Client: The target is a two-component system response regulator: MIRVLLADDETIIRAGVRSILTTEPGIEVVAEASDGREAVELARKHRPDVALLDIRMPEMDGLTAAGEMRTTNPDTAVVVLTTFGEDRYIERALDQGVAGFLLKASDPRDLISGVRAVASGGSCLSPLVARRLMTELRRAPSPRSEVSGERTTLLTKREQEVLGMLGAGLSNAEIAQRLHLVEGTIKTYVSAIFTQLEVRNRVQAAIIAYEAGLVKDADLNR

The starting design is a 64-residue minibinder: SEKEREKKEILINFYAYLAIRTKEGRKKSVEELKEEFEKLFGKLDEELYKILKEMVEEYKEYFQ

A model of the two together, with the target as the first chain:
Amino acid sequence: MIRVLLADDETIIRAGVRSILTTEPGIEVVAEASDGREAVELARKHRPDVALLDIRMPEMDGLTAAGEMRTTNPDTAVVVLTTFGEDRYIERALDQGVAGFLLKASDPRDLISGVRAVASGGSCLSPLVARRLMTELRRAPSPRSEVSGERTTLLTKREQEVLGMLGAGLSNAEIAQRLHLVEGTIKTYVSAIFTQLEVRNRVQAAIIAYEAGLVKDADLNR
Amino acid sequence: SEKEREKKEILINFYAYLAIRTKEGRKKSVEELKEEFEKLFGKLDEELYKILKEMVEEYKEYFQ
């Protein structure tokens, strides 16, 4: 049972997301919040596996709430719900170490699969969001972008495969199934990849995978 | 407004998914689903109705 906290200040949208999630018998919405402060308080109380946070909320926005939850609820995977015109919030979310991004206007099946992916240690990053982040990085080129590309060439072939699947949003279990390995082995690969790439989370690694051209279309269309 | 349009697009996707995942919903025509949506969430212009039709068609294929 995956326990979810849902935070969105629009009552009808929040009810819709809850209805989508509760179609799945393995997912339970244990708390709902209408602002970021309430989300942080309820996360402390309920200790959910996943927190789905809308970015724009009164009192405390979703990114500030994500930052606080990183400290107060380190075992809670935080996923940001966004609409596509919120570029500056996406950049701030990378600094907060969120487990993923989901678009509210996208396919409801992406909400379900995203929750499952981050609950099992994966990430969720839609290709549209990933492309937007790549465009933002190109607009402000830095030595870090070129160094990131060079760092992926230092990975083994197997590590590059794992990084590509990780970039597509696959969980460690899904990667393990694809490569005919146990999940524990994939966790070891992911840890080594994070160390080599000097990243702290799957979303940061996913961006590098996209920049390096390692994310395959076949993995995105799952 | 544009914000209200985005909200309706989100609600169309949620509604179509929730309705078509059931056998009862899959038996309904797109016109019946449009009328039900409009009772809950307000009128659909031609562009929004086209979106509903596309989502219903996609989900009928997905759920059989």
């Amino acid at each position: 049972m995956i326990r979810v906290l849902l935070a969105d200040d629009e009552t009808i949208i929040r009810a819709g997301v809850r209805s989508i999630l509760t179609t799945e018998p393995g997912i339970e919405v244990v708390a709902e919040a209408s602002d970021g402060r309430e989300a942080v308080e309820l996360a402390r109380k309920h200790r959910p596996d996943v927190a789905l946070l809308d970015i724009r909320m009164p009192e405390m926005d979703g990114l500030t709430a994500a930052g606080e939850m990183r400290t107060t609820n380190p075992d809670t995977a935080v996923v940001v719900l966004t609409t596509f015109g919120e570029d500056r919030y996406i950049e701030r979310a990378l600094d907060q170490g969120v487990a993923g991004f989901l678009l509210k206007a996208s396919d409801p099946r992406d909400l379900i699969s995203g929750v499952r992916a981050v609950a099992s240690g994966g990430s969720c990053l839609s290709p549209l969001v990933a492309r937007r982040l790549m465009t933002e990085l190109r607009r402000a080129p830095s030595p870090r972008s070129e160094v990131s590309g060079e760092r992926t060439t230092l990975l083994t072939k197997r590590e590059q495969e794992v990084l590509g699947m990780l970039g597509a949003g696959l969980s460690n279990a899904e990667i393990a199934q694809r490569l005919h390995l146990v999940e524990g082995t994939i966790k070891t690969y992911v840890s080594a990849i994070f160390t080599q790439l000097e990243v702290r989370n799957r979303v940061q690694a996913a961006i590098i995978a996209y920049e390096a051209g390692l994310v395959k279309d076949a993995d995105l269309n799952r | 407004s544009e914000k209200e349009r985005e909200k309706k697009e989100i609600l169309i996707n949620f509604y179509a998914y929730l309705a078509i995942r059931t056998k009862e919903g899959r038996k309904k025509s797109v016109e019946e689903l449009k009328e039900e949506f409009e009772k809950l969430f307000g009128k659909l212009d031609e562009e929004l109705y086209k979106i509903l039709k596309e989502m219903v068609e996609e989900y009928k294929e997905y759920f059989q």

Where do they meet?

Consultant: The binder's first helix lies against a largely nonpolar target patch that includes Ile13, Gly16, Val17 and Ile20, and against the target loop from Lys104 to Asp107. Its third helix reaches target Ile12, and its fourth faces target Arg109. All structures and binding outcomes here are computed, not measured.

Client: Would the variant with binder lysine 7 mutated to glutamine and glutamate 58 to serine hold the target more or less tightly than the starting design?

Consultant: Less tightly, by prediction. Lys7 and Glu58 form salt bridges with target Glu10 and Arg109, respectively. Removing both charges may be the cost, but the variant has no reliable modelled placement.

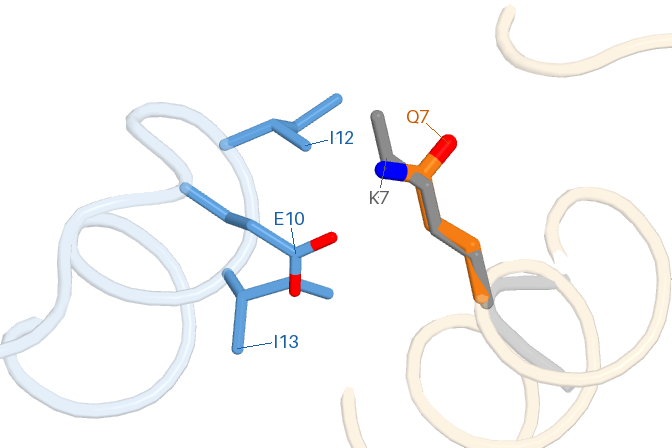
Lysine 7 to glutamine, with the old side chain gray, the new one orange, and target Glu10, Ile12 and Ile13 blue. Dashes in these pictures mark polar contacts in a single prediction; the text counts only contacts that most of the models share.

Client: How does tyrosine 59 to alanine alter the interaction?

Consultant: The predicted interaction is greatly diminished. Binder Tyr59 rests against target Arg109, and without its ring no clear binding arrangement emerges. A methyl group probably offers too little surface.

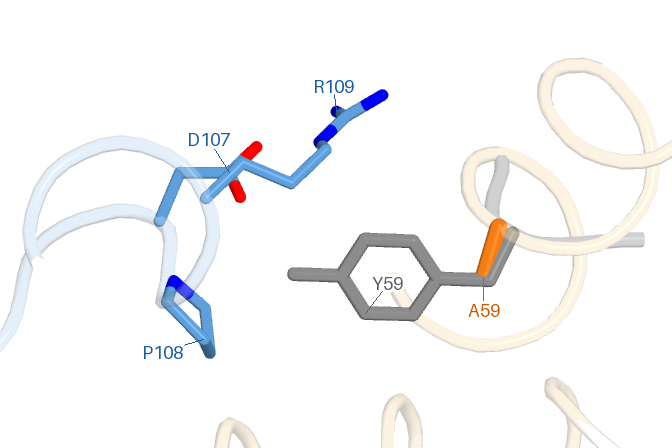
Tyrosine 59 to alanine, overlaid on the earlier pose beside target Asp107, Pro108 and Arg109.

Client: What happens with phenylalanine 14 to valine plus tyrosine 17 to leucine?

Consultant: Predicted binding gets much weaker. Binder Phe14 covers target Gly16, Val17, Ile20 and Leu111, while Tyr17 spans target Ile20, Pro108 and Arg109. Smaller side chains may leave gaps, though the variant's position is uncertain.

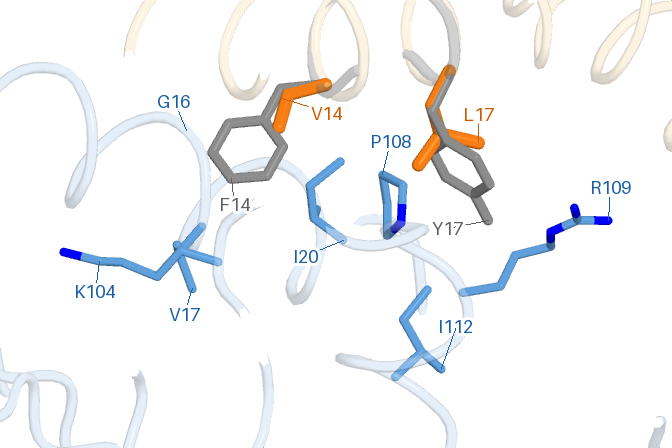
Phenylalanine 14 to valine and tyrosine 17 to leucine, overlaid on the earlier pose near target Val17, Ile20 and Pro108.

Client: After phenylalanine 14 to lysine and glutamate 58 to arginine, does binding go up or down?

Consultant: It is predicted to go down, with no dependable pose. One new positive charge would face nonpolar surface and the other target Arg109, so either could be responsible.

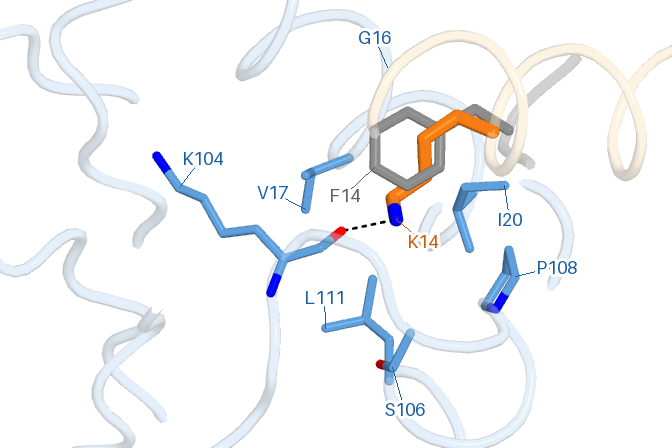
Phenylalanine 14 to lysine, near target Val17, Ile20 and Leu111.

Client: Is the variant with leucine 18 and arginine 21 both mutated to phenylalanine a weaker or stronger partner?

Consultant: Far weaker, the predictions suggest. Binder Leu18 touches target Ser19 and Ile20, and Arg21 hydrogen-bonds to the backbone of target Thr23. Phenylalanine cannot make that bond and may crowd the helix, but no convincing complex shows this.

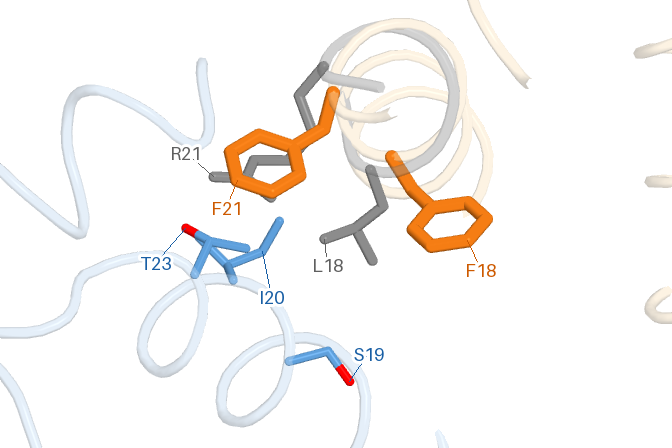
Leucine 18 and arginine 21 to phenylalanine, overlaid on the earlier pose beside target Ser19, Ile20 and Thr23.

Client: Would phenylalanine 14 to valine with glutamate 58 to glycine bind better or worse?

Consultant: Much worse, as modelled, and without a settled pose. The binder gives up both a ring against target Ile20 and a salt bridge to target Arg109. Glycine may also loosen the fourth helix.

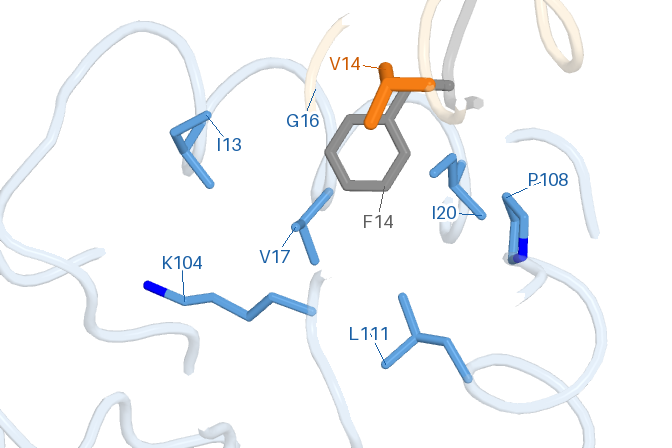
Phenylalanine 14 to valine, near target Gly16, Val17 and Ile20.

Client: How does asparagine 13 to tyrosine alter the interaction?

Consultant: The predicted interaction is enhanced, and this becomes the working design. Binder Asn13 hydrogen-bonds to the backbone of target Ala105, whereas Tyr13 lies across target Ala105, Ser106 and Pro108. Binder Glu9 also gains contact with Ala105. Broader coverage of the loop seems to outweigh the lost bond.

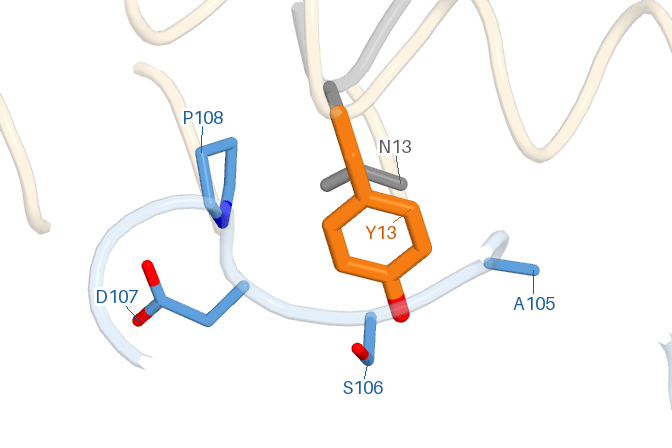
Asparagine 13 to tyrosine, beside target Ala105 through Pro108.

Client: What happens with lysine 8 to leucine and glutamate 9 to arginine?

Consultant: Predicted binding is roughly unchanged, so neither is kept. Binder position 8 has no lasting target contact either way, and position 9 touches target Ala105 with either charge.

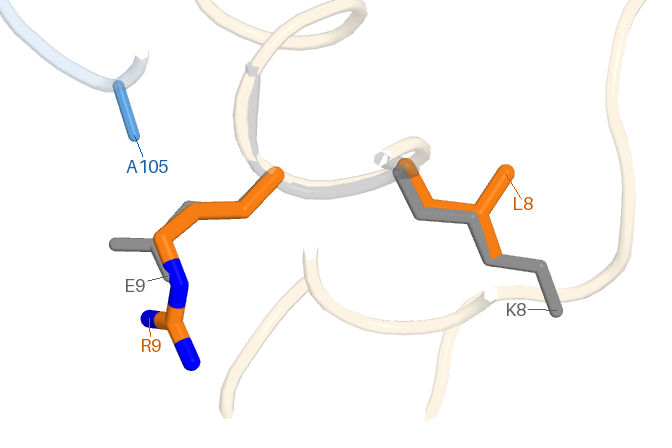
Glutamate 9 to arginine and lysine 8 to leucine, with target Ala105.

Client: After tyrosine 59 to aspartate, does binding go up or down?

Consultant: It is expected to go down. In the working design, Tyr59 hydrogen-bonds to target Asp107 and leans on target Arg109. Asp59 forms a salt bridge with Arg109, but binder Glu58 and Tyr62 lose their contacts with that arginine, apparently a poor trade.

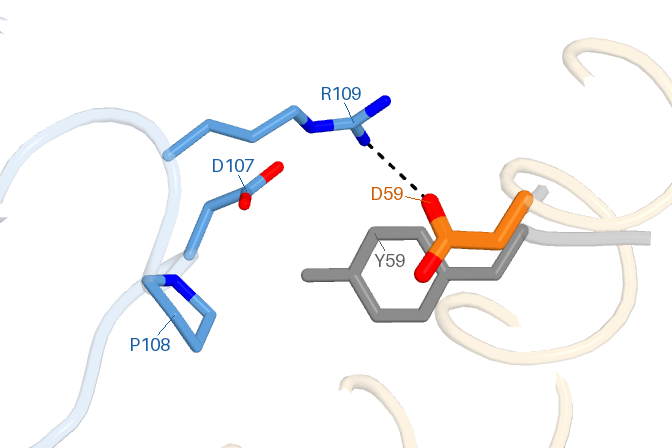
Tyrosine 59 to aspartate, beside target Asp107, Pro108 and Arg109.

Client: Does glutamate 6 to methionine with isoleucine 20 to valine make a weaker or stronger partner?

Consultant: Much weaker, by prediction, with no reliable placement. Binder Glu6 only grazes target Thr83 and Phe84, and binder Ile20 makes no consistent target contact, so the contacts do not explain this.

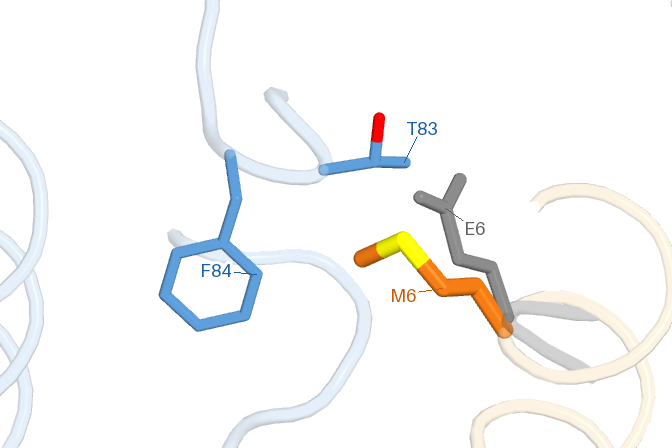
Glutamate 6 to methionine, near target Thr83 and Phe84.

Client: Would leucine 11 to asparagine with leucine 18 to phenylalanine bind better or worse?

Consultant: Far worse, as computed, and its pose is unresolved. Binder Leu11 meets target Ile12 and Ile13, which probably suit polar asparagine poorly. Phe18 again accompanies a large loss, but neither mutation is isolated.

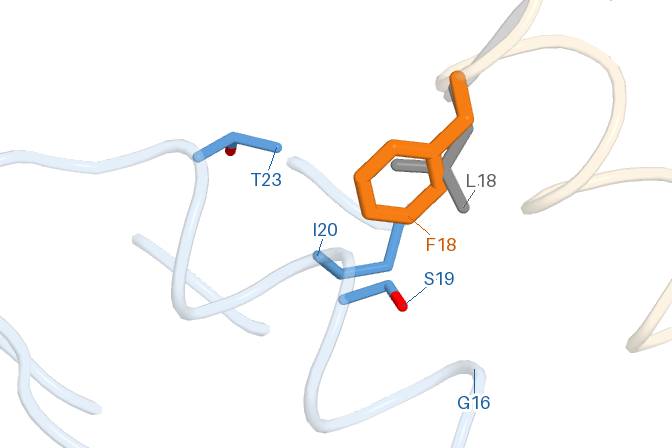
Leucine 18 to phenylalanine, overlaid on the earlier pose near target Ser19 and Ile20.

Client: How does glutamate 58 to leucine alter the interaction?

Consultant: The modelled interaction is diminished. Binder Leu58 only brushes target Asp107 and Arg109. Glutamate's salt bridge with Arg109 therefore seems worth having, despite the like charge of Asp107 nearby.

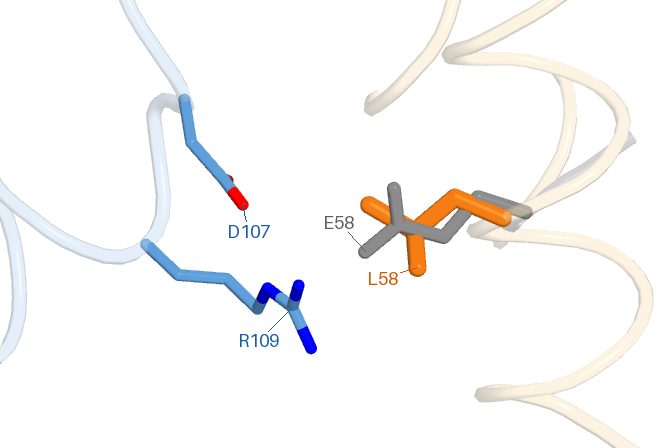
Glutamate 58 to leucine, beside target Asp107 and Arg109.

Client: What happens with phenylalanine 14 to glutamine and phenylalanine 41 to tyrosine?

Consultant: Predicted binding improves, and both join the working design. Binder Gln14 loses contact with target Val17, stays against Gly16 and Ile20, and adds a hydrogen bond to the backbone of target Ile13. That bond may let a polar group suit this nonpolar patch. Binder Tyr41 touches target Ile12 as phenylalanine does, and either mutation could supply the gain.

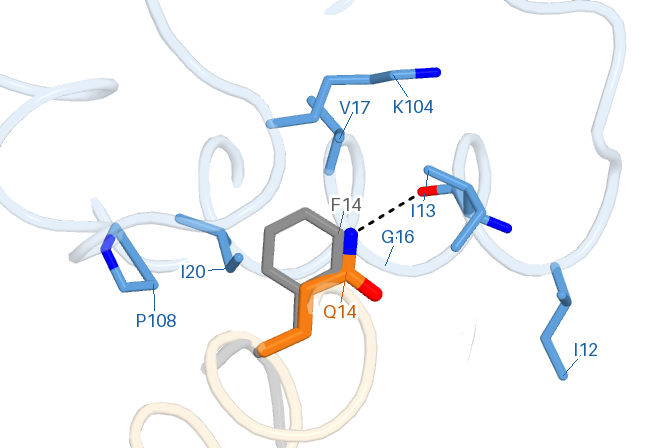
Phenylalanine 14 to glutamine, near target Ile13, Gly16, Val17 and Ile20.

Client: After isoleucine 10 to methionine and arginine 21 to tyrosine, does binding go up or down?

Consultant: Predicted binding goes down sharply. Binder Ile10 fits among target Ile13, Lys104 and Ala105, and Arg21 rests on target Thr23. The new shapes may fit poorly, though the variant cannot be placed with confidence.

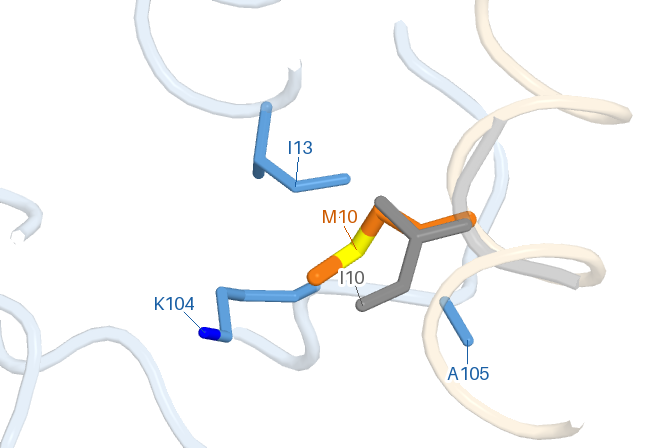
Isoleucine 10 to methionine, overlaid on the earlier pose beside target Ile13, Lys104 and Ala105.

Client: Does glutamine 14 to tyrosine with tyrosine 62 to phenylalanine make a weaker or stronger partner?

Consultant: Far weaker, by prediction. Binder Tyr14 reaches target Val17 and bonds to the backbone of target Lys104 instead of Ile13. Binder Phe62 still touches target Arg109. The shifted bond or the missing hydroxyl at 62 may matter, but the contacts hardly explain so large a loss.

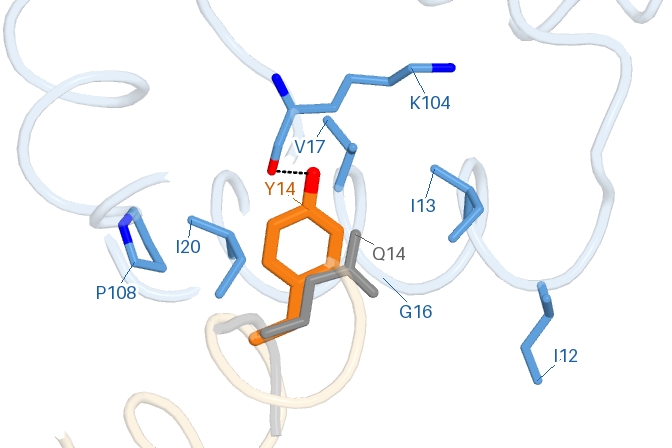
Glutamine 14 to tyrosine, near target Ile13, Val17 and Lys104.

Client: Would tyrosine 17 to methionine with arginine 21 to glutamate bind better or worse?

Consultant: Much worse, as modelled, with no trustworthy pose. The binder loses a ring spanning target Ile20, Pro108, Arg109 and Ile112. Its new Glu21 might also be repelled by target Glu24.

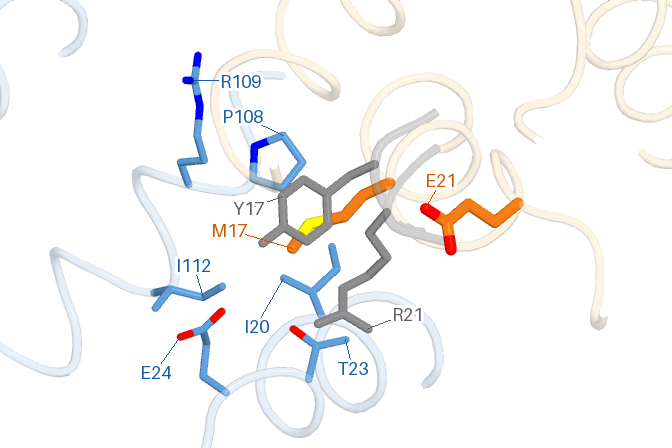
Tyrosine 17 to methionine and arginine 21 to glutamate, near target Ile20, Thr23, Glu24 and Arg109.

Client: How do glutamate 9 to arginine and tyrosine 15 to phenylalanine alter the interaction?

Consultant: They leave the predicted interaction about the same and are not kept. Binder Arg9 preserves the contact with target Ala105, and neither ring at position 15 steadily engages the target.

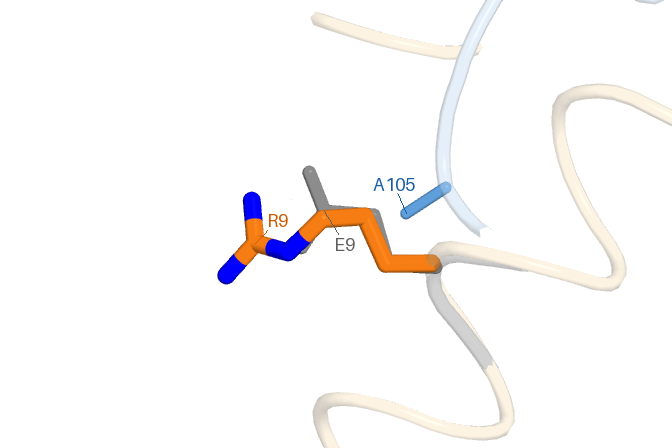
Glutamate 9 to arginine, beside target Ala105.

Client: What happens with lysine 8 to leucine and leucine 40 to lysine?

Consultant: Predicted binding improves, and both enter the working design. Neither binder position has a persistent target contact before or after, so the interface offers no explanation.

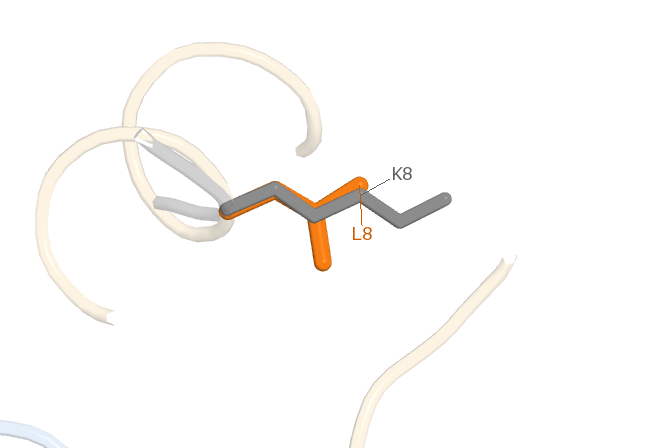
Lysine 8 to leucine, with no target residue close enough to draw.

Client: Which design comes out best overall?

Consultant: This working design, which has a confidently modelled interface and is predicted to bind far better than the start. It carries Leu8, Tyr13, Gln14, Lys40 and Tyr41: SEKEREKLEILIYQYAYLAIRTKEGRKKSVEELKEEFEKKYGKLDEELYKILKEMVEEYKEYFQ

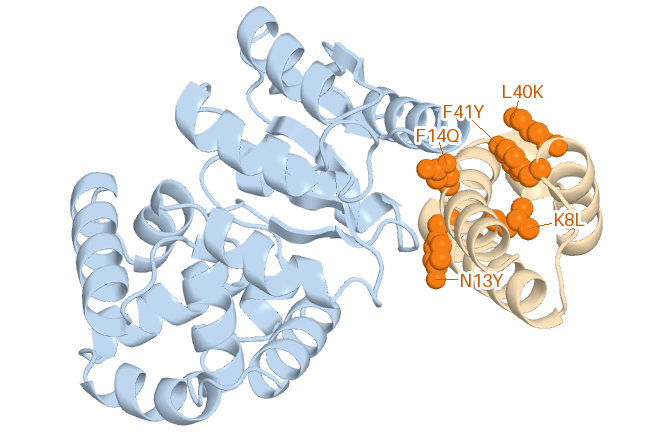
The final complex, with the target pale blue, the binder pale orange and side chains changed from the start as orange spheres.

Client: What does this target want from a binder?

Consultant: The predictions favor nonpolar packing from binder Ile10, Leu11 and Leu18 along the target helix, with a ring at 41 beside target Ile12. They favor Tyr13 across the target loop and Tyr17 between target Ile20 and Pro108. At binder position 14, backbone-bonding glutamine fares best, though only seen alongside Tyr41. Around this core, they favor positive Lys7 opposite target Glu10, long Arg21 at target Thr23, and negative Glu58 with aromatic Tyr59 and Tyr62 around target Arg109. Binder position 9 tolerates either charge.

The clearest things to avoid are removing the binder's charge at 58 or its ring at 59. Paired mutations also argue, less directly, against valine, lysine or tyrosine at 14, phenylalanine at 18, and replacing Tyr17 or Arg21.